# A nanobody against a luciferase domain-containing protein

The target is a luciferase domain-containing protein from Bacteroidota, possibly just one domain of it. The site is a mostly helical surface near the C-terminus of this sequence, mixing hydrophobic and charged side chains.

Target: MKLEITNEIENIILQWKETSATDGDFGLREFLFRGKEIGHIHSNGELDISFGNKLTKMLLSQNLVQQHLYVPETSITYKVSSEEQIPFAISLLRFSYILVLKKFCENDKQSITIFETELIKLPKSLSSIYLNIK

Starting nanobody: EVQLVESGGGLVQPGGSLRLSCTASGMTSDDYFMGWYRQAPGNQRELAATIYNEVFAIYADSVKGRFTISRDKNTVYLQMNSLKPEDTAVYYCHLLLKSRSGRVYRYWGQGTQVTVSS

All structures and binding effects here are model predictions, not experimental findings. Residues are numbered sequentially along each chain, without an antibody numbering scheme. Each candidate is made from the running best and compared with it.

## F33Y

In the binder's CDR1, F33 rests against the target's E116, L119 and I120. Is the F33Y variant predicted to be the better binder?

No, it is predicted to be far worse, with no reliable placement on the target. The added hydroxyl probably fits poorly in this largely hydrophobic spot. The starting design remains the running best.

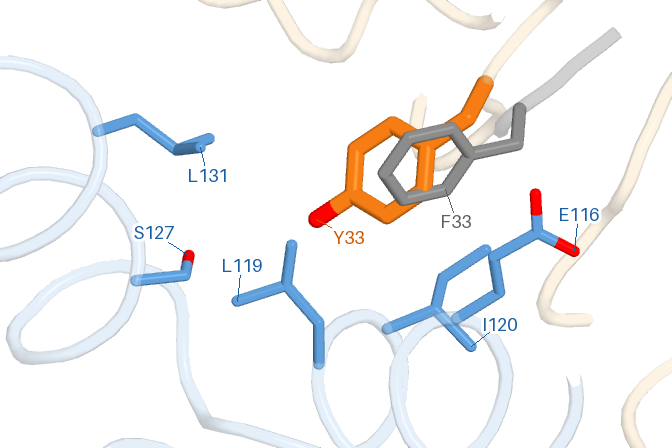
F33Y near target E116, L119 and I120, with the old side chain gray, the new one orange and target residues blue. The close-ups each come from a single predicted structure, whose polar contacts are dashed; the text goes by what most predictions agree on, which may be fewer bonds.

## F56Y/K98D

F56 in CDR2 contacts target L119, Y130 and L131. K98 in CDR3 lies against target I120 and hydrogen-bonds to the backbone of I120, K121 and L122. Is F56Y/K98D predicted to harm or help the complex?

It is very harmful in the model, which cannot settle on a complex, and is dropped. Aspartate may be repelled by the backbone carbonyls that suit lysine, but either substitution could be responsible.

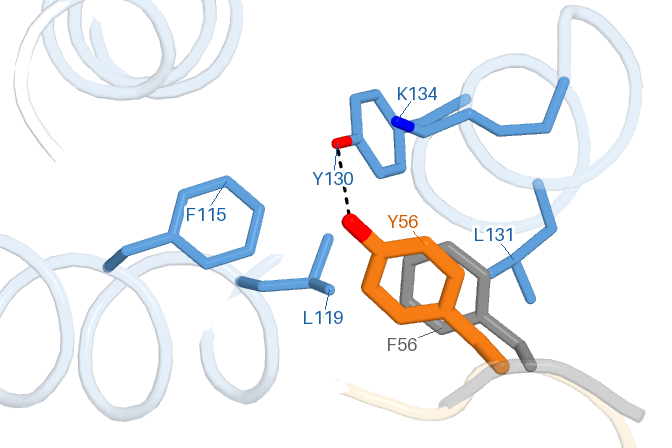
F56Y with target L119, Y130 and L131.

## D30V/K98L

D30 in CDR1 only grazes target K124, while K98 bonds to the target backbone. Does D30V/K98L weaken the predicted interaction?

Yes, it does, and the pair is discarded. V30 makes no lasting contact, and L98 meets target I120 and K121 without hydrogen bonds. Binder V104 loses I120, and binder D61 sits near the like-charged target E106. Two new salt bridges elsewhere apparently fail to compensate.

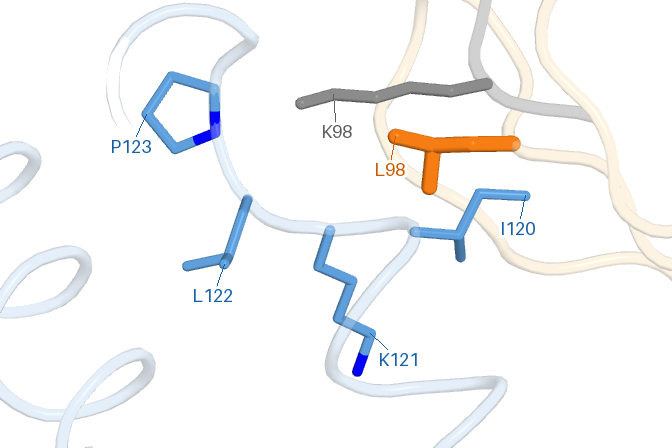
K98L with target I120, K121 and L122.

## F56A/L96I

F56 lies against target L119, Y130 and L131, and L96 in CDR3 against E116 and I120. Is F56A/L96I predicted to bind better?

No, it is predicted to be comparable, so the running best stands. A56 just brushes L131, while I96 keeps both partners and adds T117. Binder Y52 now reaches L119, and two salt bridges appear elsewhere. The ring at 56 seems dispensable, at least with these compensations.

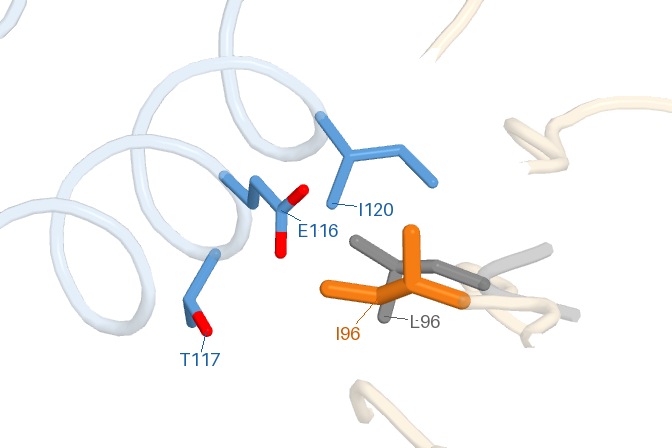
L96I with target E116, T117 and I120.

## Y32R/L96Y

Y32 in CDR1 lightly touches target I120, and L96 sits against E116 and I120. Is Y32R/L96Y harmful or helpful in the model?

It is severely harmful, giving no trustworthy bound structure, and is dropped. Either the new charge or the bulk at 96 could be the cause.

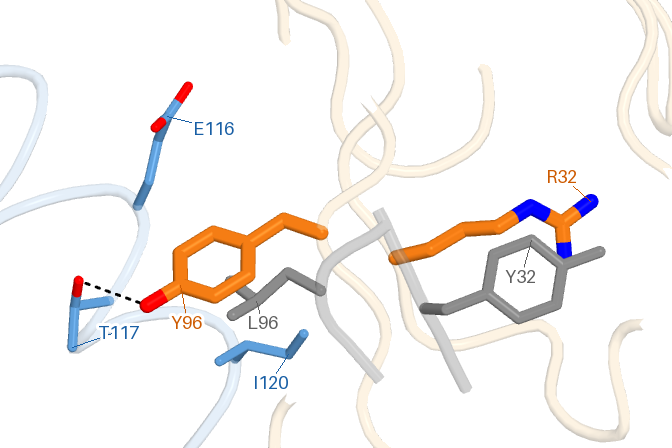
L96Y and Y32R with target E116, T117 and I120.

## L96Y

Here only L96, the neighbor of target E116 and I120, changes. Does L96Y weaken the predicted interaction?

Yes, greatly, and again the binder cannot be placed reliably. This discarded substitution alone is enough to explain the previous result. The space probably fits leucine or isoleucine but not a large phenol ring.

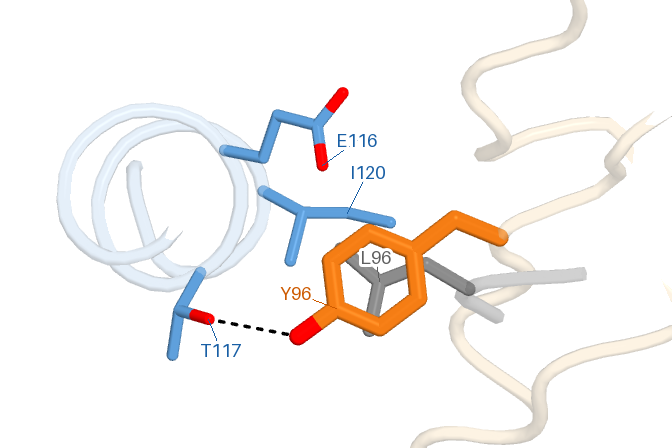
L96Y with target E116, T117 and I120.

## Y52D/L97I

Y52 in CDR2 contacts target L131, and L97 in CDR3 skims I120. Is Y52D/L97I predicted to be the better binder?

No, it is predicted to be far worse, lacks a dependable binding mode, and is set aside. Trading a ring for a charge beside a leucine is the likelier cause, although L97I is not tested alone.

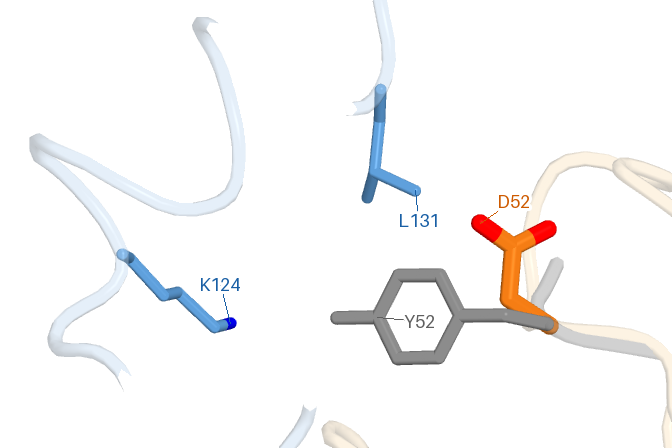
Y52D, laid onto the earlier design's pose, with target K124 and L131.

## F56E/K98A

F56 still contacts target L119, Y130 and L131, and K98 still bonds to the backbone from I120 to L122. Is F56E/K98A predicted to be harmful or helpful?

The model finds it helpful, and it becomes the running best. E56 forms salt bridges with target K102 and K134, hydrogen-bonds to Y130, and lies against F115 and Y130. A98 keeps only the I120 contact, while binder Y52 gains L119 and I120.

Position 56 is thus within reach of two lysines, whose charge phenylalanine cannot balance. This plausibly explains the gain, though the substitutions are not separated. The backbone bonds from K98 are evidently not essential.

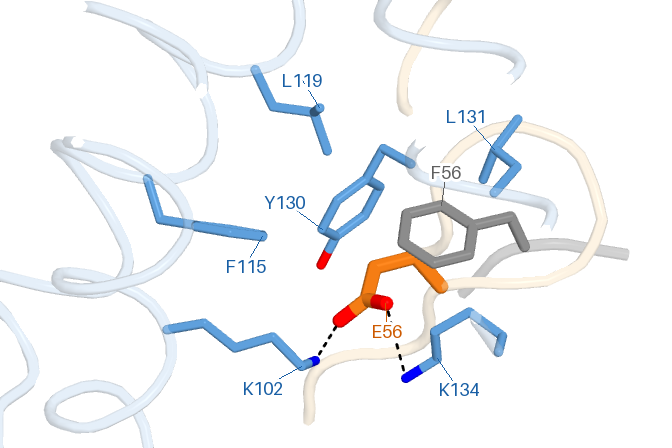
F56E with target K102, F115, Y130 and K134.

## D30W/Y52I

In the new running best, D30 forms a salt bridge with target K124. Y52 contacts L119, I120, S127 and L131 and hydrogen-bonds to S127. Does D30W/Y52I weaken the modelled interaction?

Yes, by a wide margin, and it is not kept. W30 has no stable partner, and I52 reaches only F115 and L119. Both the lost salt bridge and the reduced hydrophobic coverage probably contribute.

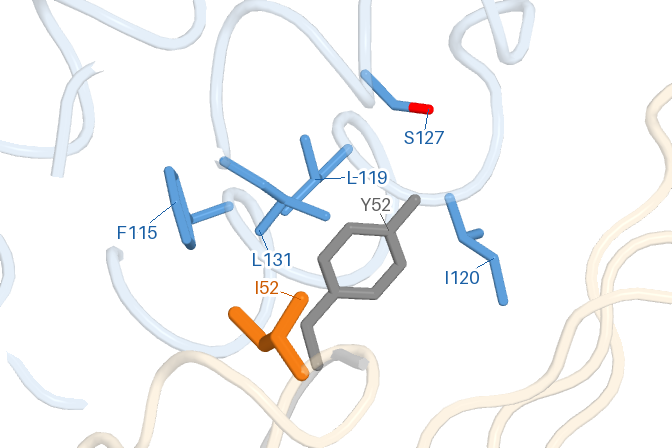
Y52I with target F115, L119, I120, S127 and L131.

## R100S

R100 in CDR3 has no persistent contact with the target. Is R100S predicted to bind better?

No, predicted binding is comparable, and R100 stays. Serine also makes no lasting contact, which suggests that this position contributes little.

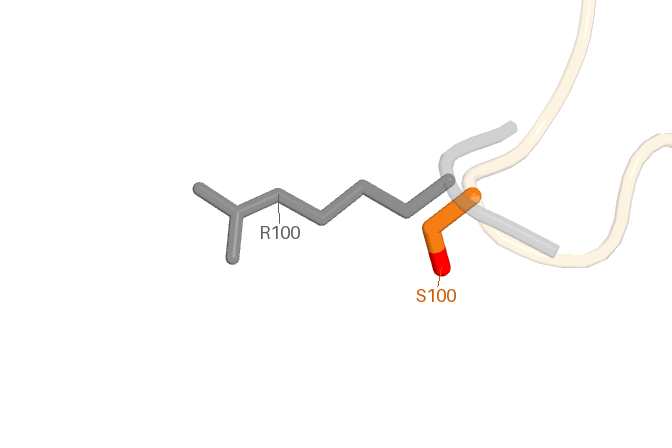
R100S, with no target residue close enough to draw.

## Y52F/Y105V

Y52 spans target L119, I120, S127 and L131, hydrogen-bonding to S127. Y105 in CDR3 has no steady partner on the target. Is Y52F/Y105V harmful or helpful to the predicted complex?

It is helpful in the model and becomes the running best. F52 keeps all four neighbors, while V105 stays off the interface. Binder D31 now hydrogen-bonds to S127 and forms a salt bridge with K124, and binder F33 gains F115. The ring at 52 seems to matter more than its hydroxyl, though Y105V may contribute indirectly.

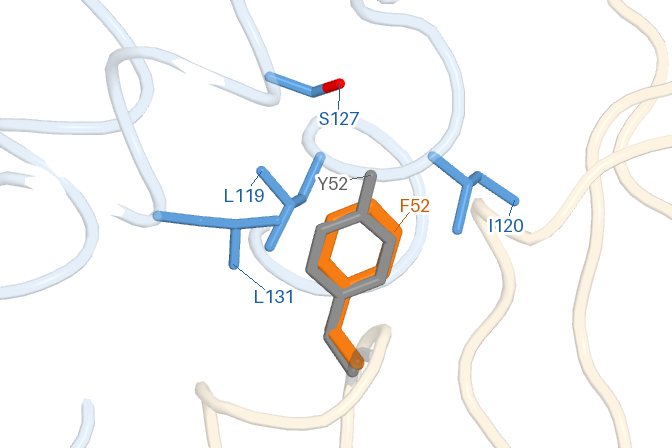
Y52F with target L119, I120, S127 and L131.

## L97F

L97 makes only glancing contact with target I120. Does L97F weaken the predicted interaction?

No, it is essentially unaffected, and the running best stands. F97 touches I120 just as lightly, so the larger side chain appears to add little.

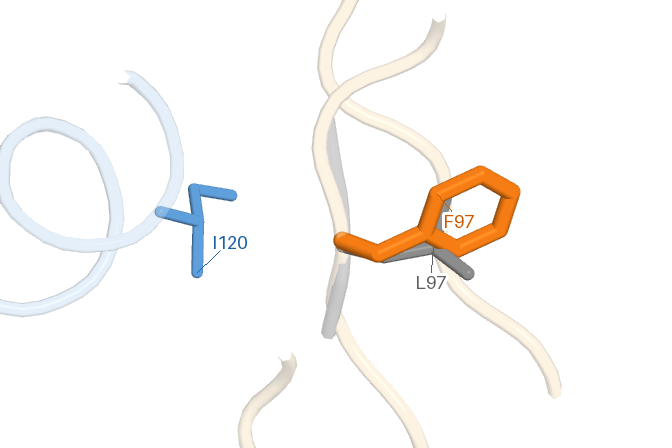
L97F with target I120.

## I58N/L96Y

I58 in CDR2 nestles against target I112 and F115, and L96 against E116 and I120. Is I58N/L96Y predicted to be the better binder?

No, it is predicted to be far worse, yields no credible complex, and is dropped. Asparagine should suit those hydrophobic neighbors poorly, but L96Y is already disruptive alone, so little can be concluded about I58N.

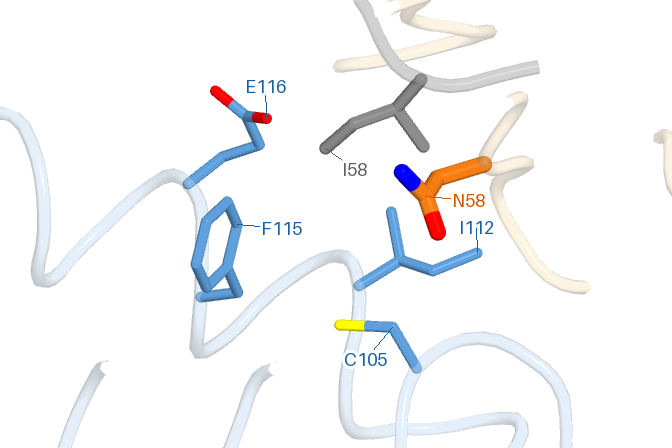
I58N with target I112, F115 and E116.

## D31E/L97Y

D31 in CDR1 forms a salt bridge with target K124 and a hydrogen bond with S127, while L97 grazes I120. Is D31E/L97Y predicted to harm or help?

The model finds it harmful, and it is not carried forward. E31 keeps the hydrogen bond and still touches K124, but the salt bridge passes to binder D30. Y97 remains peripheral, and binder V104 loses target T117. The shorter aspartate may fit better, although L97Y could share the blame.

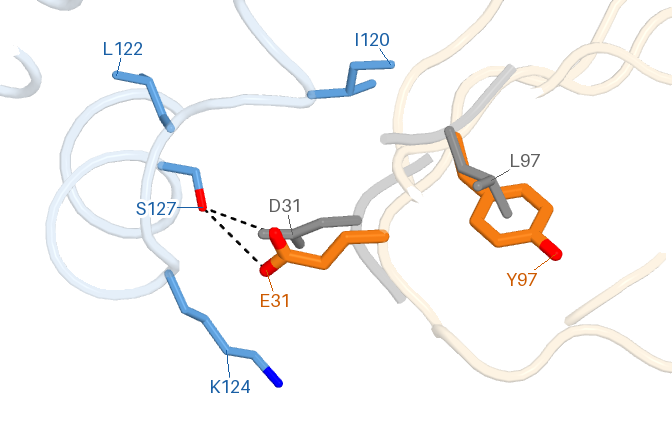
D31E and L97Y with target I120, K124 and S127.

## N53G

N53 in CDR2 lies against target L131. Does N53G weaken the predicted interaction?

No, the modelled interaction tightens, and this candidate becomes the running best. G53 hardly touches L131, so contacts do not explain the gain. Glycine may allow a more relaxed loop conformation.

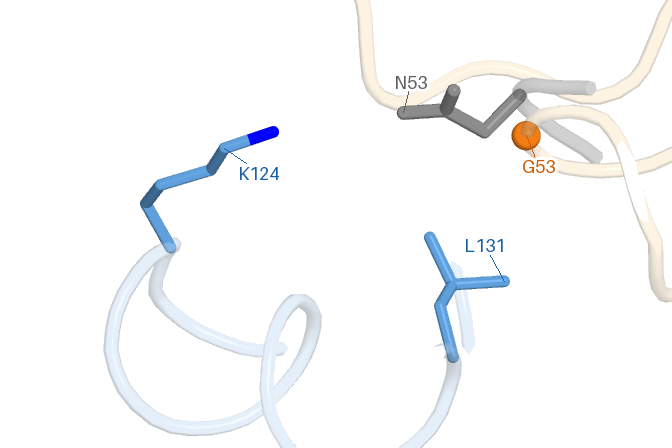
N53G with target K124 and L131.

## What this target wants from a binder

The overall best carries Y52F/N53G/F56E/K98A/Y105V. It is predicted to bind far better than the start, with a confidently modelled interface.

Final nanobody: EVQLVESGGGLVQPGGSLRLSCTASGMTSDDYFMGWYRQAPGNQRELAATIFGEVEAIYADSVKGRFTISRDKNTVYLQMNSLKPEDTAVYYCHLLLASRSGRVVRYWGQGTQVTVSS

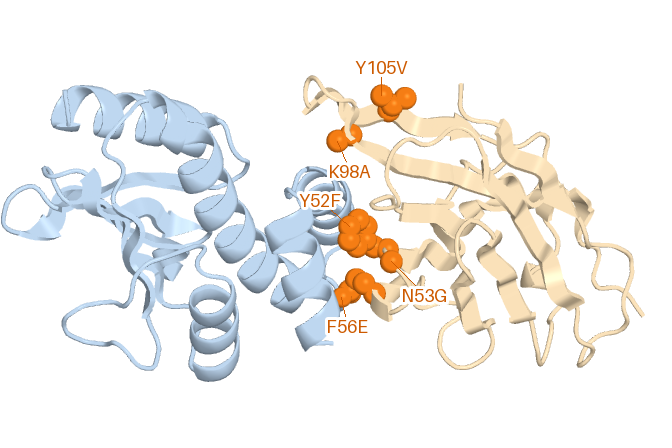
The final complex, with the target pale blue, the binder pale orange and side chains that differ from the start as orange spheres.

The predictions favor a hydrophobic center. The binder's F33 and F52 cover target L119 and I120, extending to F115 and L131 respectively. Binder I58 meets I112 and F115, while L96, A98 and V104 surround I120. Position 96 appears to suit a medium-sized aliphatic side chain.

At the edges, the predictions favor acids that reach target lysines: binder E56 for K102 and K134, and D31 for K124. Glycine is favored at 53 and alanine is accepted at 98, while L97F and R100S make little difference.

The clearest things to avoid are tyrosine at binder position 33 or 96. Removing the ring at 52, replacing D30 with a hydrophobic residue, lengthening D31, and placing aspartate or leucine at 98 also accompany weaker predicted binding, though each is seen only alongside another substitution.